Designing a nanobody against immunity protein 35

A surface that mixes charged groups with aromatic rings poses an awkward problem: a binder must cover the rings while compensating the polar groups it strips of water. The site studied here, on immunity protein 35 of an Actinomycetes polymorphic toxin system, was such a surface, rich in aspartate, glutamate and tyrosine. All structures and outcomes were computed, and none was confirmed by experiment.

Target sequence: MNIQELSALLQSKGVPADAYSIGSDSNESYCLLLEQGSWHVYYSERGNRNEERVYTSEADACQALLDMLLRDRTVQSYMRDN

Starting nanobody: QVQLQESGGGLVQPGGSLRLSCAASGRGFSFRPVSWFRQAPGKEREFVAVAGGGGGGTFYADSVQGRFTVSRDDAKNTVYLQMNSLKPEDTAVYYCAIERRGTEDYEYYYWGQGTQVTVSA

Structure prediction before any mutation:
């Protein structure tokens, strides 16, 4: 799974667009971005990267972002109601 | 960062009504539940009501059920608490709170500064 396929999958699942950011850091969201040849996945909060994971594989990073979003109870609640 | 500002508090007679507002700034308001809590002097902060995100339902503490109504206007990033049939027991500082994220074991909130509601003859 690449970032384009991930974006389409998140939209089809009804994940709120403001819950994640692909390609850039956005506060109060789960982020996935490429830095210096490595894929970083984390939650951005108050200028910090919480629960950061680093991958050499885009596919592994995409799966990690998907898993983080689907485990978030606020995201789950939104998806259930929409 | 999400910032919250309550307004609309004041002094009111028993049986009266007030409408509180909670204006939020920041990302992700529409998908996050927003709650009202209150704290009377010498008491613990207690849950009052919650408005779920994205067309989610509402839920009320038993003590306010049928008298208070929570609603939200996502276009204005604002949640309202309509308080009717107010009683002296409703006297408290009212806070709004929004969930930061749904972590496994803990609920984390951003909190407003609070607005005073006083119900007295």
């Amino acid at each position: 799974m690449n970032i384009q396929e991930l974006s389409a999958l998140l939209q089809s699942k009804g994940v709120p667009a403001d819950a994640y950011s692909i390609g850039s850091d956005s506060n109060e969201s789960y982020c996935l971005l490429l830095e210096q040849g490595s894929w970083h996945v984390y939650y951005s909060e108050r200028g910090n990267r919480n629960e950061e994971r680093v991958y050499t594989s885009e596919a592994d990073a995409c799966q990690a972002l998907l898993d983080m979003l689907l485990r978030d109870r606020t995201v789950q609640s939104y998806m259930r109601d929409n | 960062q999400v910032q919250l500002q309550e307004s609309g508090g004041g002094l009111v007679q028993p049986g009266g009504s007030l409408r509180l507002s909670c204006a939020a700034s920041g990302r992700g308001f529409s998908f996050r539940p927003v709650s009202w809590f209150r704290q009377a002097p010498g008491k613990e902060r207690e849950f009052v009501a919650v408005a779920g995100g994205g067309g989610g339902g509402t839920f009320y503490a038993d003590s306010v059920q049928g008298r208070f109504t929570v609603s939200r206007d996502d276009a204005k990033n604002t949640v309202y608490l309509q308080m009717n049939s107010l009683k002296p027991e409703d006297t408290a500082v009212y806070y709004c709170a929004i969930e930061r994220r749904g972590t496994e074991d803990y609920e984390y909130y951003y909190w407003g500064q609070g607005t005073q509601v006083t119900v007295s003859a």

Residues are numbered sequentially along each chain, not by an antibody scheme. All three binding loops, CDR1 to CDR3, touched the target in the starting model. Each design made replacements in the best nanobody so far, called the template, and was compared with it.

1. With lysine in place of Gly52 in CDR2, the predicted interaction with the target benefited. The glycine had made no steady contact, whereas the lysine formed a salt bridge with the target's Asp81. A positive charge near this acidic helix residue plausibly helped, and the design became the template.

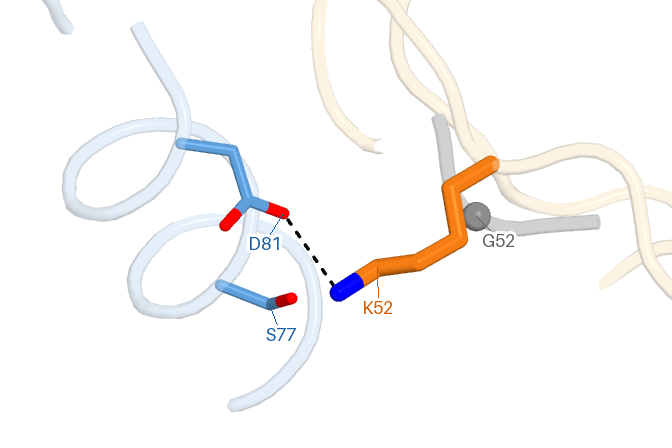
Lysine in place of Gly52 near target Ser77 and Asp81, with the old residue gray, the new one orange and target residues blue. Only one of the repeated predictions is pictured each time, with dashes for its possible hydrogen bonds; the text goes by what most predictions agree on, which may be fewer bonds.

2. The variant with tyrosine in place of Arg32 in CDR1 and valine in place of Gly54 in CDR2 was predicted to bind far worse. Arg32 had hydrogen-bonded to the backbone of target Glu28, and Gly54 had grazed target Tyr78 and Asn82. The variant could not be placed reliably, so neither replacement could be singled out, and both were dropped.

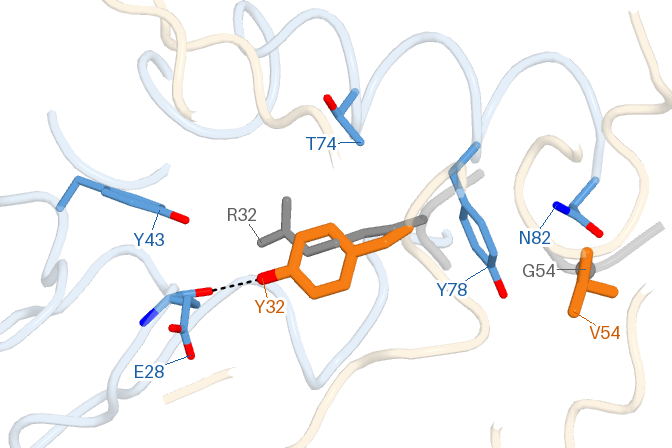
Tyrosine in place of Arg32 and valine in place of Gly54, with target Glu28, Tyr43, Thr74, Tyr78 and Asn82.

3. The model indicated that methionine in place of Arg101 in CDR3 strengthened the interface. The arginine had rested on target Tyr43 and paired with Glu51; methionine gave up that salt bridge but nestled against target Tyr30, Tyr43, Asp72 and Thr74. A flexible, nonpolar chain probably suited this partly aromatic pocket better. Nearby, two backbone hydrogen bonds from CDR3 disappeared, while the binder's Arg32 gained a salt bridge to target Glu28. This became the template.

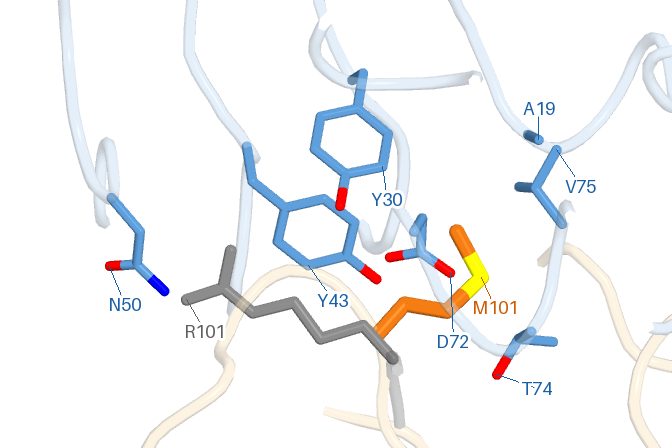
Methionine in place of Arg101, among target residues including Tyr30, Tyr43, Asp72 and Thr74.

4. With proline in place of Tyr106 in CDR3, the computed interaction was essentially unaffected. Neither residue touched the target steadily, which may explain why so different a side chain was tolerated. The template kept its tyrosine.

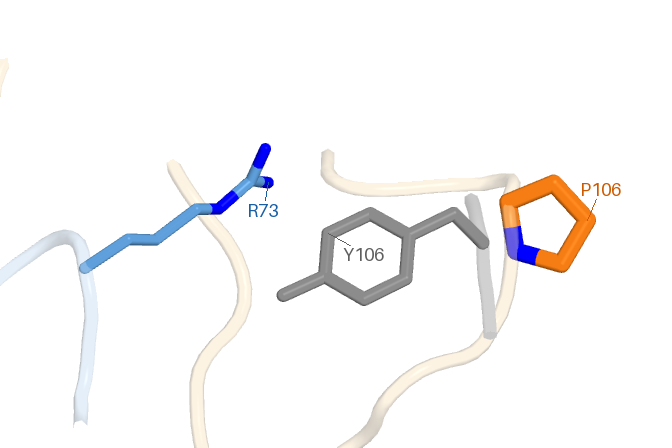
Proline in place of Tyr106, with target Arg73.

5. The variant with asparagine in place of Phe31 in CDR1 and phenylalanine in place of Arg100 in CDR3 was expected to bind far worse. Phe31 had covered target Pro16, Asp18, Ala19, Thr74 and Tyr78, and Arg100 had formed a salt bridge with target Glu45. No dependable binding geometry emerged. Losing either the ring or the charge could have been responsible, and the template stood.

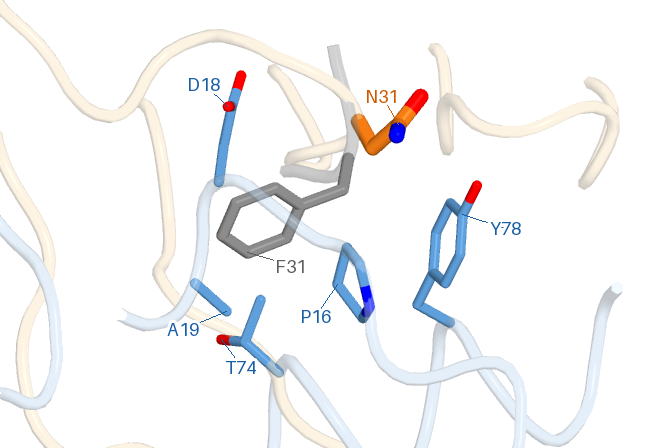
Asparagine in place of Phe31, laid onto the template's pose beside target Pro16, Asp18, Ala19, Thr74 and Tyr78.

6. In the model, tyrosine in place of Gly56 in CDR2, together with leucine in place of Glu99 in CDR3, greatly weakened the interface. Where glycine had only brushed target Asp81, tyrosine lay against Tyr78, Asp81 and Asn82 and hydrogen-bonded to the last. Leucine touched target Thr74 but could not keep glutamate's hydrogen bond to it. The binder's Arg32 and Gly55 also lost hydrogen bonds, so the new packing may have come at its neighbors' expense. Both replacements were discarded.

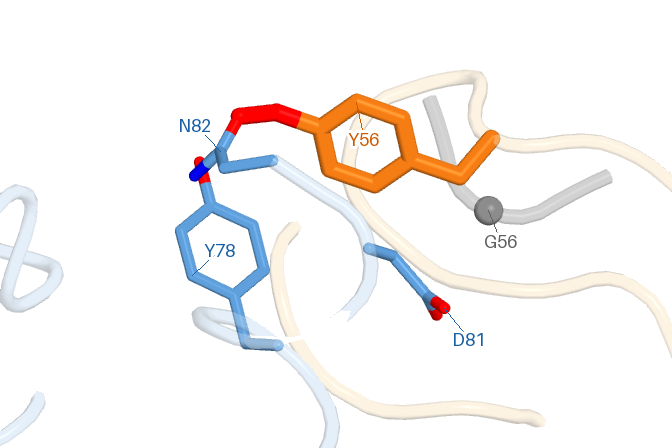
Tyrosine in place of Gly56, with target Tyr78, Asp81 and Asn82.

7. With tyrosine in place of Gly56 on its own, the predicted interaction suffered. This time the ring scarcely reached target Asn82, and the binder's Gly55 again lost its backbone hydrogen bond to that residue. Bulk here seemed to disturb the glycine-rich loop, and the larger loss in design 6 suggested an added cost from leucine in that pairing. Gly56 stayed.

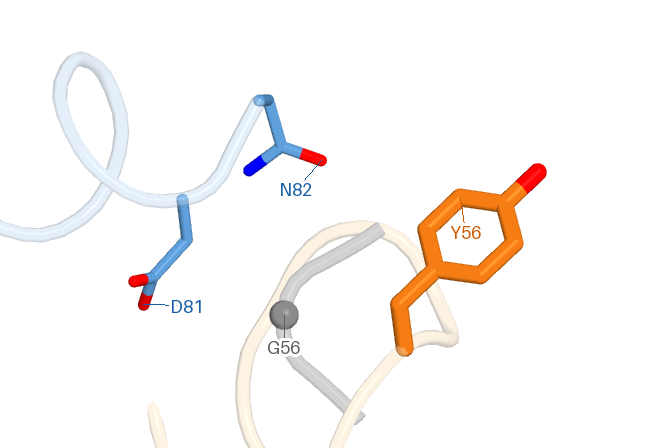
Tyrosine in place of Gly56, with target Asp81 and Asn82.

8. The variant with aspartate in place of Glu104 in CDR3 was predicted to bind about as well. Glutamate had made only glancing contact with target Arg71. The shorter aspartate sat near the like charge of target Glu51, without evident penalty, and was not adopted.

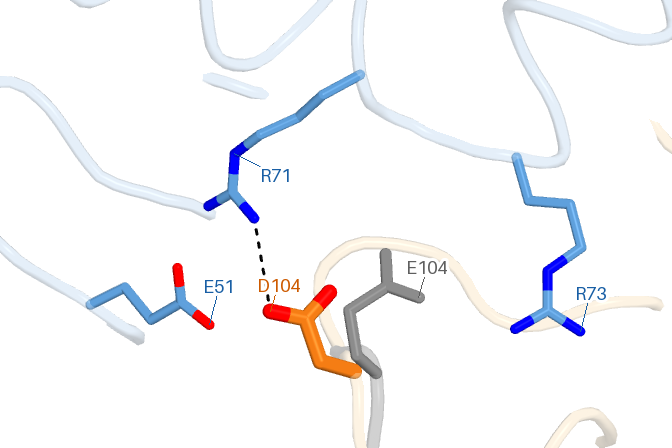
Aspartate in place of Glu104, with target Glu51, Arg71 and Arg73.

9. According to the model, alanine in place of Gly55 in CDR2 and leucine in place of Gly102 in CDR3 left the interface about as strong. Alanine preserved the backbone hydrogen bond to target Asn82. Leucine kept glycine's backbone bond to target Asp72, lost the one to Tyr30, and leaned on Tyr43, Asn50 and Glu51. Gains and losses may have canceled, and the template was unchanged.

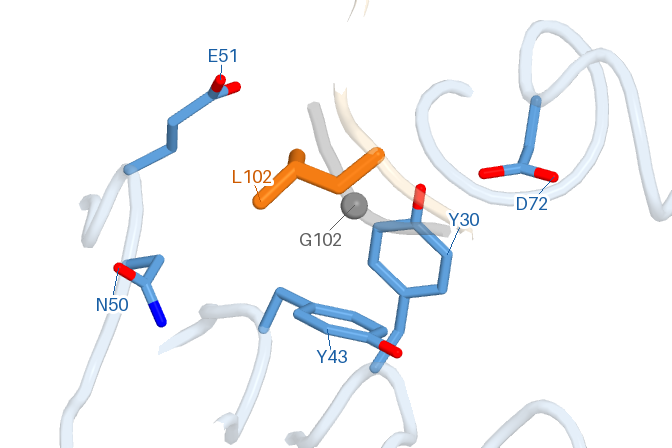
Leucine in place of Gly102, with target Tyr30, Tyr43, Asn50, Glu51 and Asp72.

10. With histidine in place of both Phe31 and Pro33 in CDR1, the computed interaction suffered severely. Phe31 had packed broadly, while Pro33 had hardly touched target Thr74, and the variant had no credible pose. As in design 5, a more polar residue had displaced Phe31, but losing proline could also have altered the loop's shape. Neither histidine was kept.

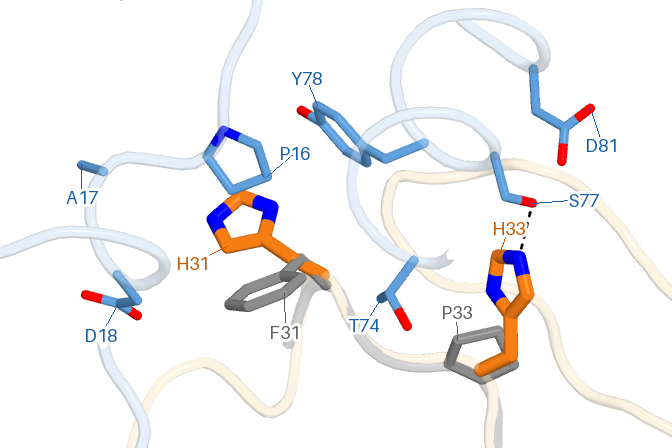
Histidines in place of Phe31 and Pro33, near target residues including Pro16, Asp18, Thr74 and Tyr78.

11. The variant with arginine in place of Lys52 was expected to bind about as well. Lysine's salt bridge to target Asp81 dwindled to a faint contact. The gain in design 1 may therefore have owed more to a long, positive side chain in the vicinity than to one precise ion pair. Lysine remained.

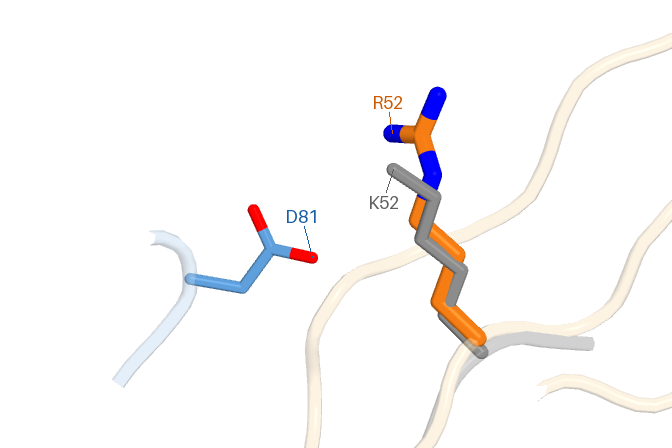
Arginine in place of Lys52, with target Asp81.

12. The model indicated that asparagine in place of Gly102, with aspartate in place of Glu104, strengthened the interface. Asparagine retained both backbone hydrogen bonds, to target Tyr30 and Asp72, and added packing on Tyr30 and Tyr43. Asp104 merely skimmed target Arg73, but the binder's Asp105 gained a salt bridge to that arginine, and its Arg100 a backbone bond to target Thr74. Since aspartate alone had been neutral in design 8, asparagine was the likelier cause, though the two may have cooperated. Both entered the template.

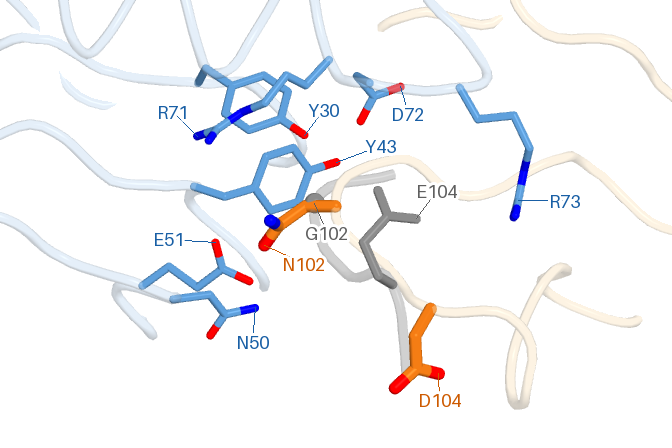
Asparagine in place of Gly102 and aspartate in place of Glu104, near target residues including Tyr30, Tyr43, Asp72 and Arg73.

13. With methionine in place of Gly53 in CDR2, the predicted interaction suffered. Methionine settled against target Tyr78, which glycine had only grazed, but the binder's Lys52 lost its salt bridge to target Asp81. Given design 11, that loss was an incomplete explanation, and the long side chain may also have crowded the loop. Gly53 was retained.

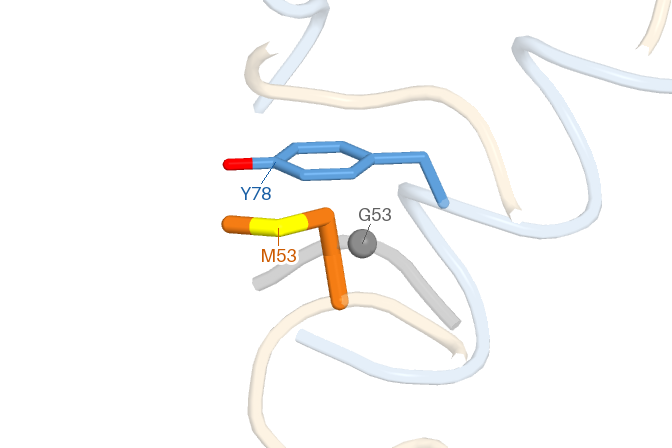
Methionine in place of Gly53, with target Tyr78.

14. The variant with isoleucine in place of Phe31 was predicted to bind worse. Isoleucine still met target Pro16, Ala19 and Tyr78 but no longer reached Asp18 or Thr74, and polar contacts elsewhere were reshuffled. Being nonpolar was apparently not enough, since this patch seemed to call for the ring's broad, flat face. Phe31 stayed.

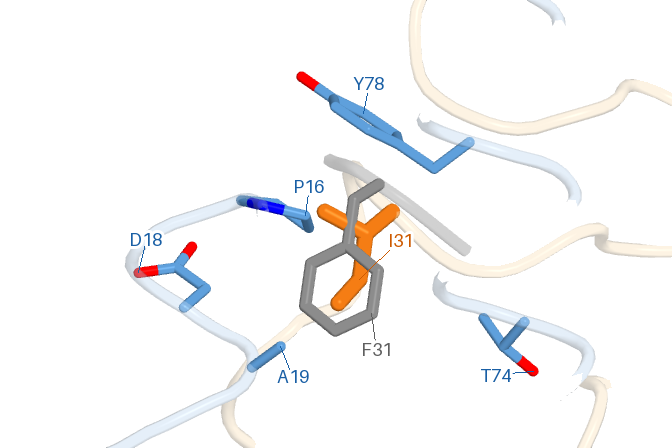
Isoleucine in place of Phe31, with target Pro16, Asp18, Ala19, Thr74 and Tyr78.

15. In the model, tryptophan in place of Glu99 left the interface about as strong. The hydrogen bond to target Thr74 gave way to light contacts with Arg73, Thr74 and Ser77, and the binder's Arg32 and Gly55 lost the same bonds as in design 6. Those bonds thus seemed dispensable here, and the contacts did not explain why the two designs fared so differently. The template kept glutamate.

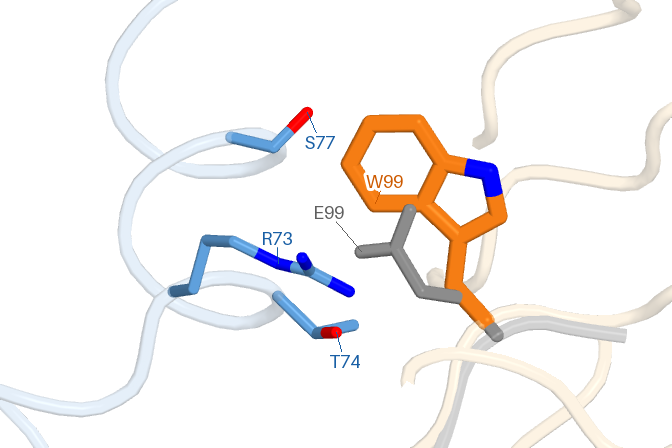
Tryptophan in place of Glu99, with target Arg73, Thr74 and Ser77.

16. With proline in place of Gly53, the computed interaction was largely unaffected. Like methionine, proline rested on target Tyr78, but it spared the salt bridge from the binder's Lys52, while the one from its Asp105 was lost. A compact residue was perhaps easier to accommodate, though it earned no place in the template.

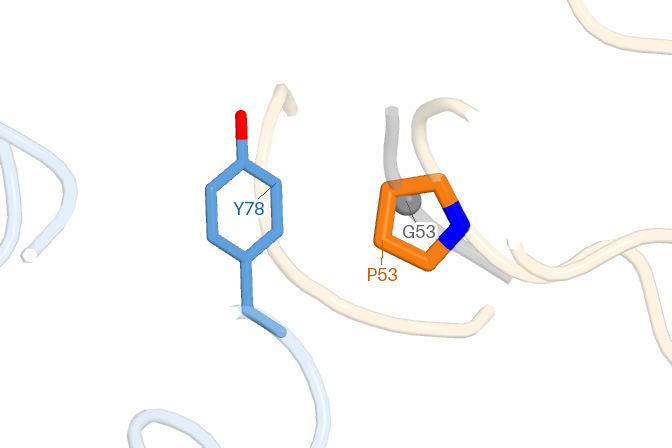
Proline in place of Gly53, with target Tyr78.

17. The variant with leucine in place of Asn102 was expected to bind worse. As in design 9, leucine lay against target Tyr43, Asn50 and Glu51 and bonded to Asp72, without engaging Tyr30. The binder's Arg100 and Met101 also lost contacts with target Thr74. Asparagine, which was kept, probably seated this stretch of CDR3 better than either leucine or glycine.

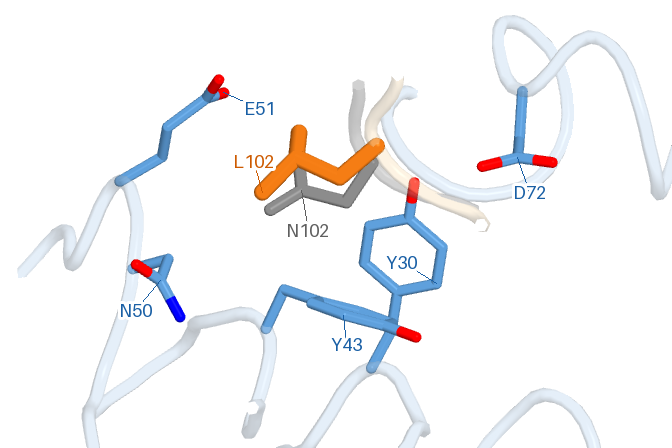
Leucine in place of Asn102, with target Tyr30, Tyr43, Asn50, Glu51 and Asp72.

18. The model indicated that isoleucine in place of Phe31, with aspartate in place of Tyr108 in CDR3, weakened the interface. Isoleucine again missed target Asp18 and Thr74. Tyr108 had lain against target Arg73, whereas aspartate found no steady partner despite its complementary charge. Isoleucine alone had already been unfavorable, so aspartate's share was unclear. Neither was adopted.

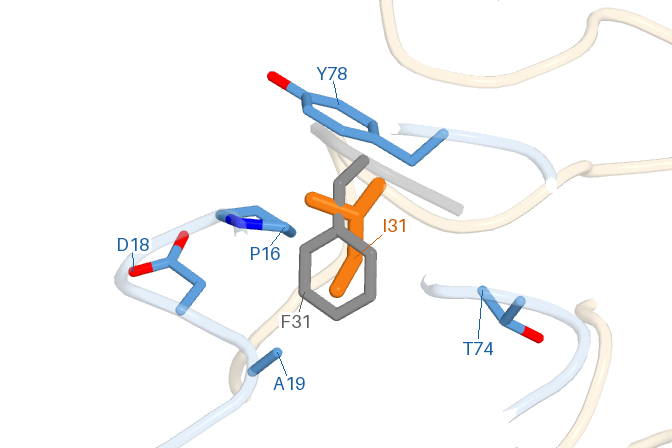
Isoleucine in place of Phe31, with target Pro16, Asp18, Ala19, Thr74 and Tyr78.

The best nanobody overall was design 12, carrying Lys52, Met101, Asn102 and Asp104. It was predicted to bind far better than the starting one, although its modelled interface was only moderately certain.

Final nanobody: QVQLQESGGGLVQPGGSLRLSCAASGRGFSFRPVSWFRQAPGKEREFVAVAKGGGGGTFYADSVQGRFTVSRDDAKNTVYLQMNSLKPEDTAVYYCAIERMNTDDYEYYYWGQGTQVTVSA

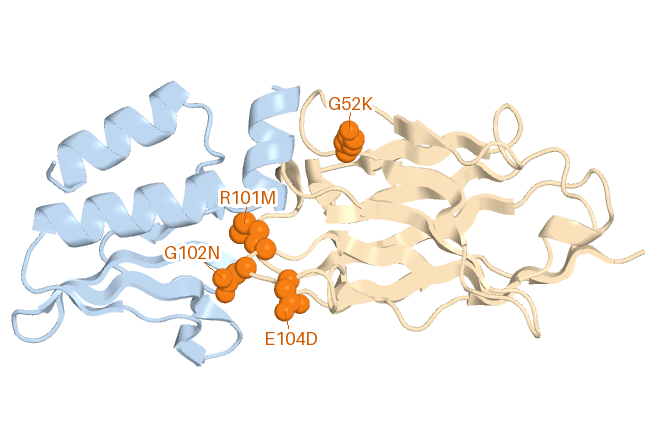
The final complex, with the target pale blue, the nanobody pale orange and side chains that differ from the start as orange spheres.

The predictions favored a binder with two well-fitted patches of packing. One was phenylalanine at position 31, spread over the target's Pro16, Ala19 and Tyr78. The other was flexible, nonpolar methionine at 101 beside small, polar asparagine at 102, both against the target's Tyr30 and Tyr43.

Around these, the predictions favored lysine or arginine at binder position 52, near target Asp81. The binder's Arg27, Arg32 and Arg100 paired with target Asp18, Glu28 and Glu45, respectively, and its Asp105 and Tyr108 met target Arg73, though none of these five was tested alone. The changes to avoid were smaller or more polar residues at 31, leucine in place of Asn102, and bulky side chains at 53 or 56, where added contact did not mean better predicted binding.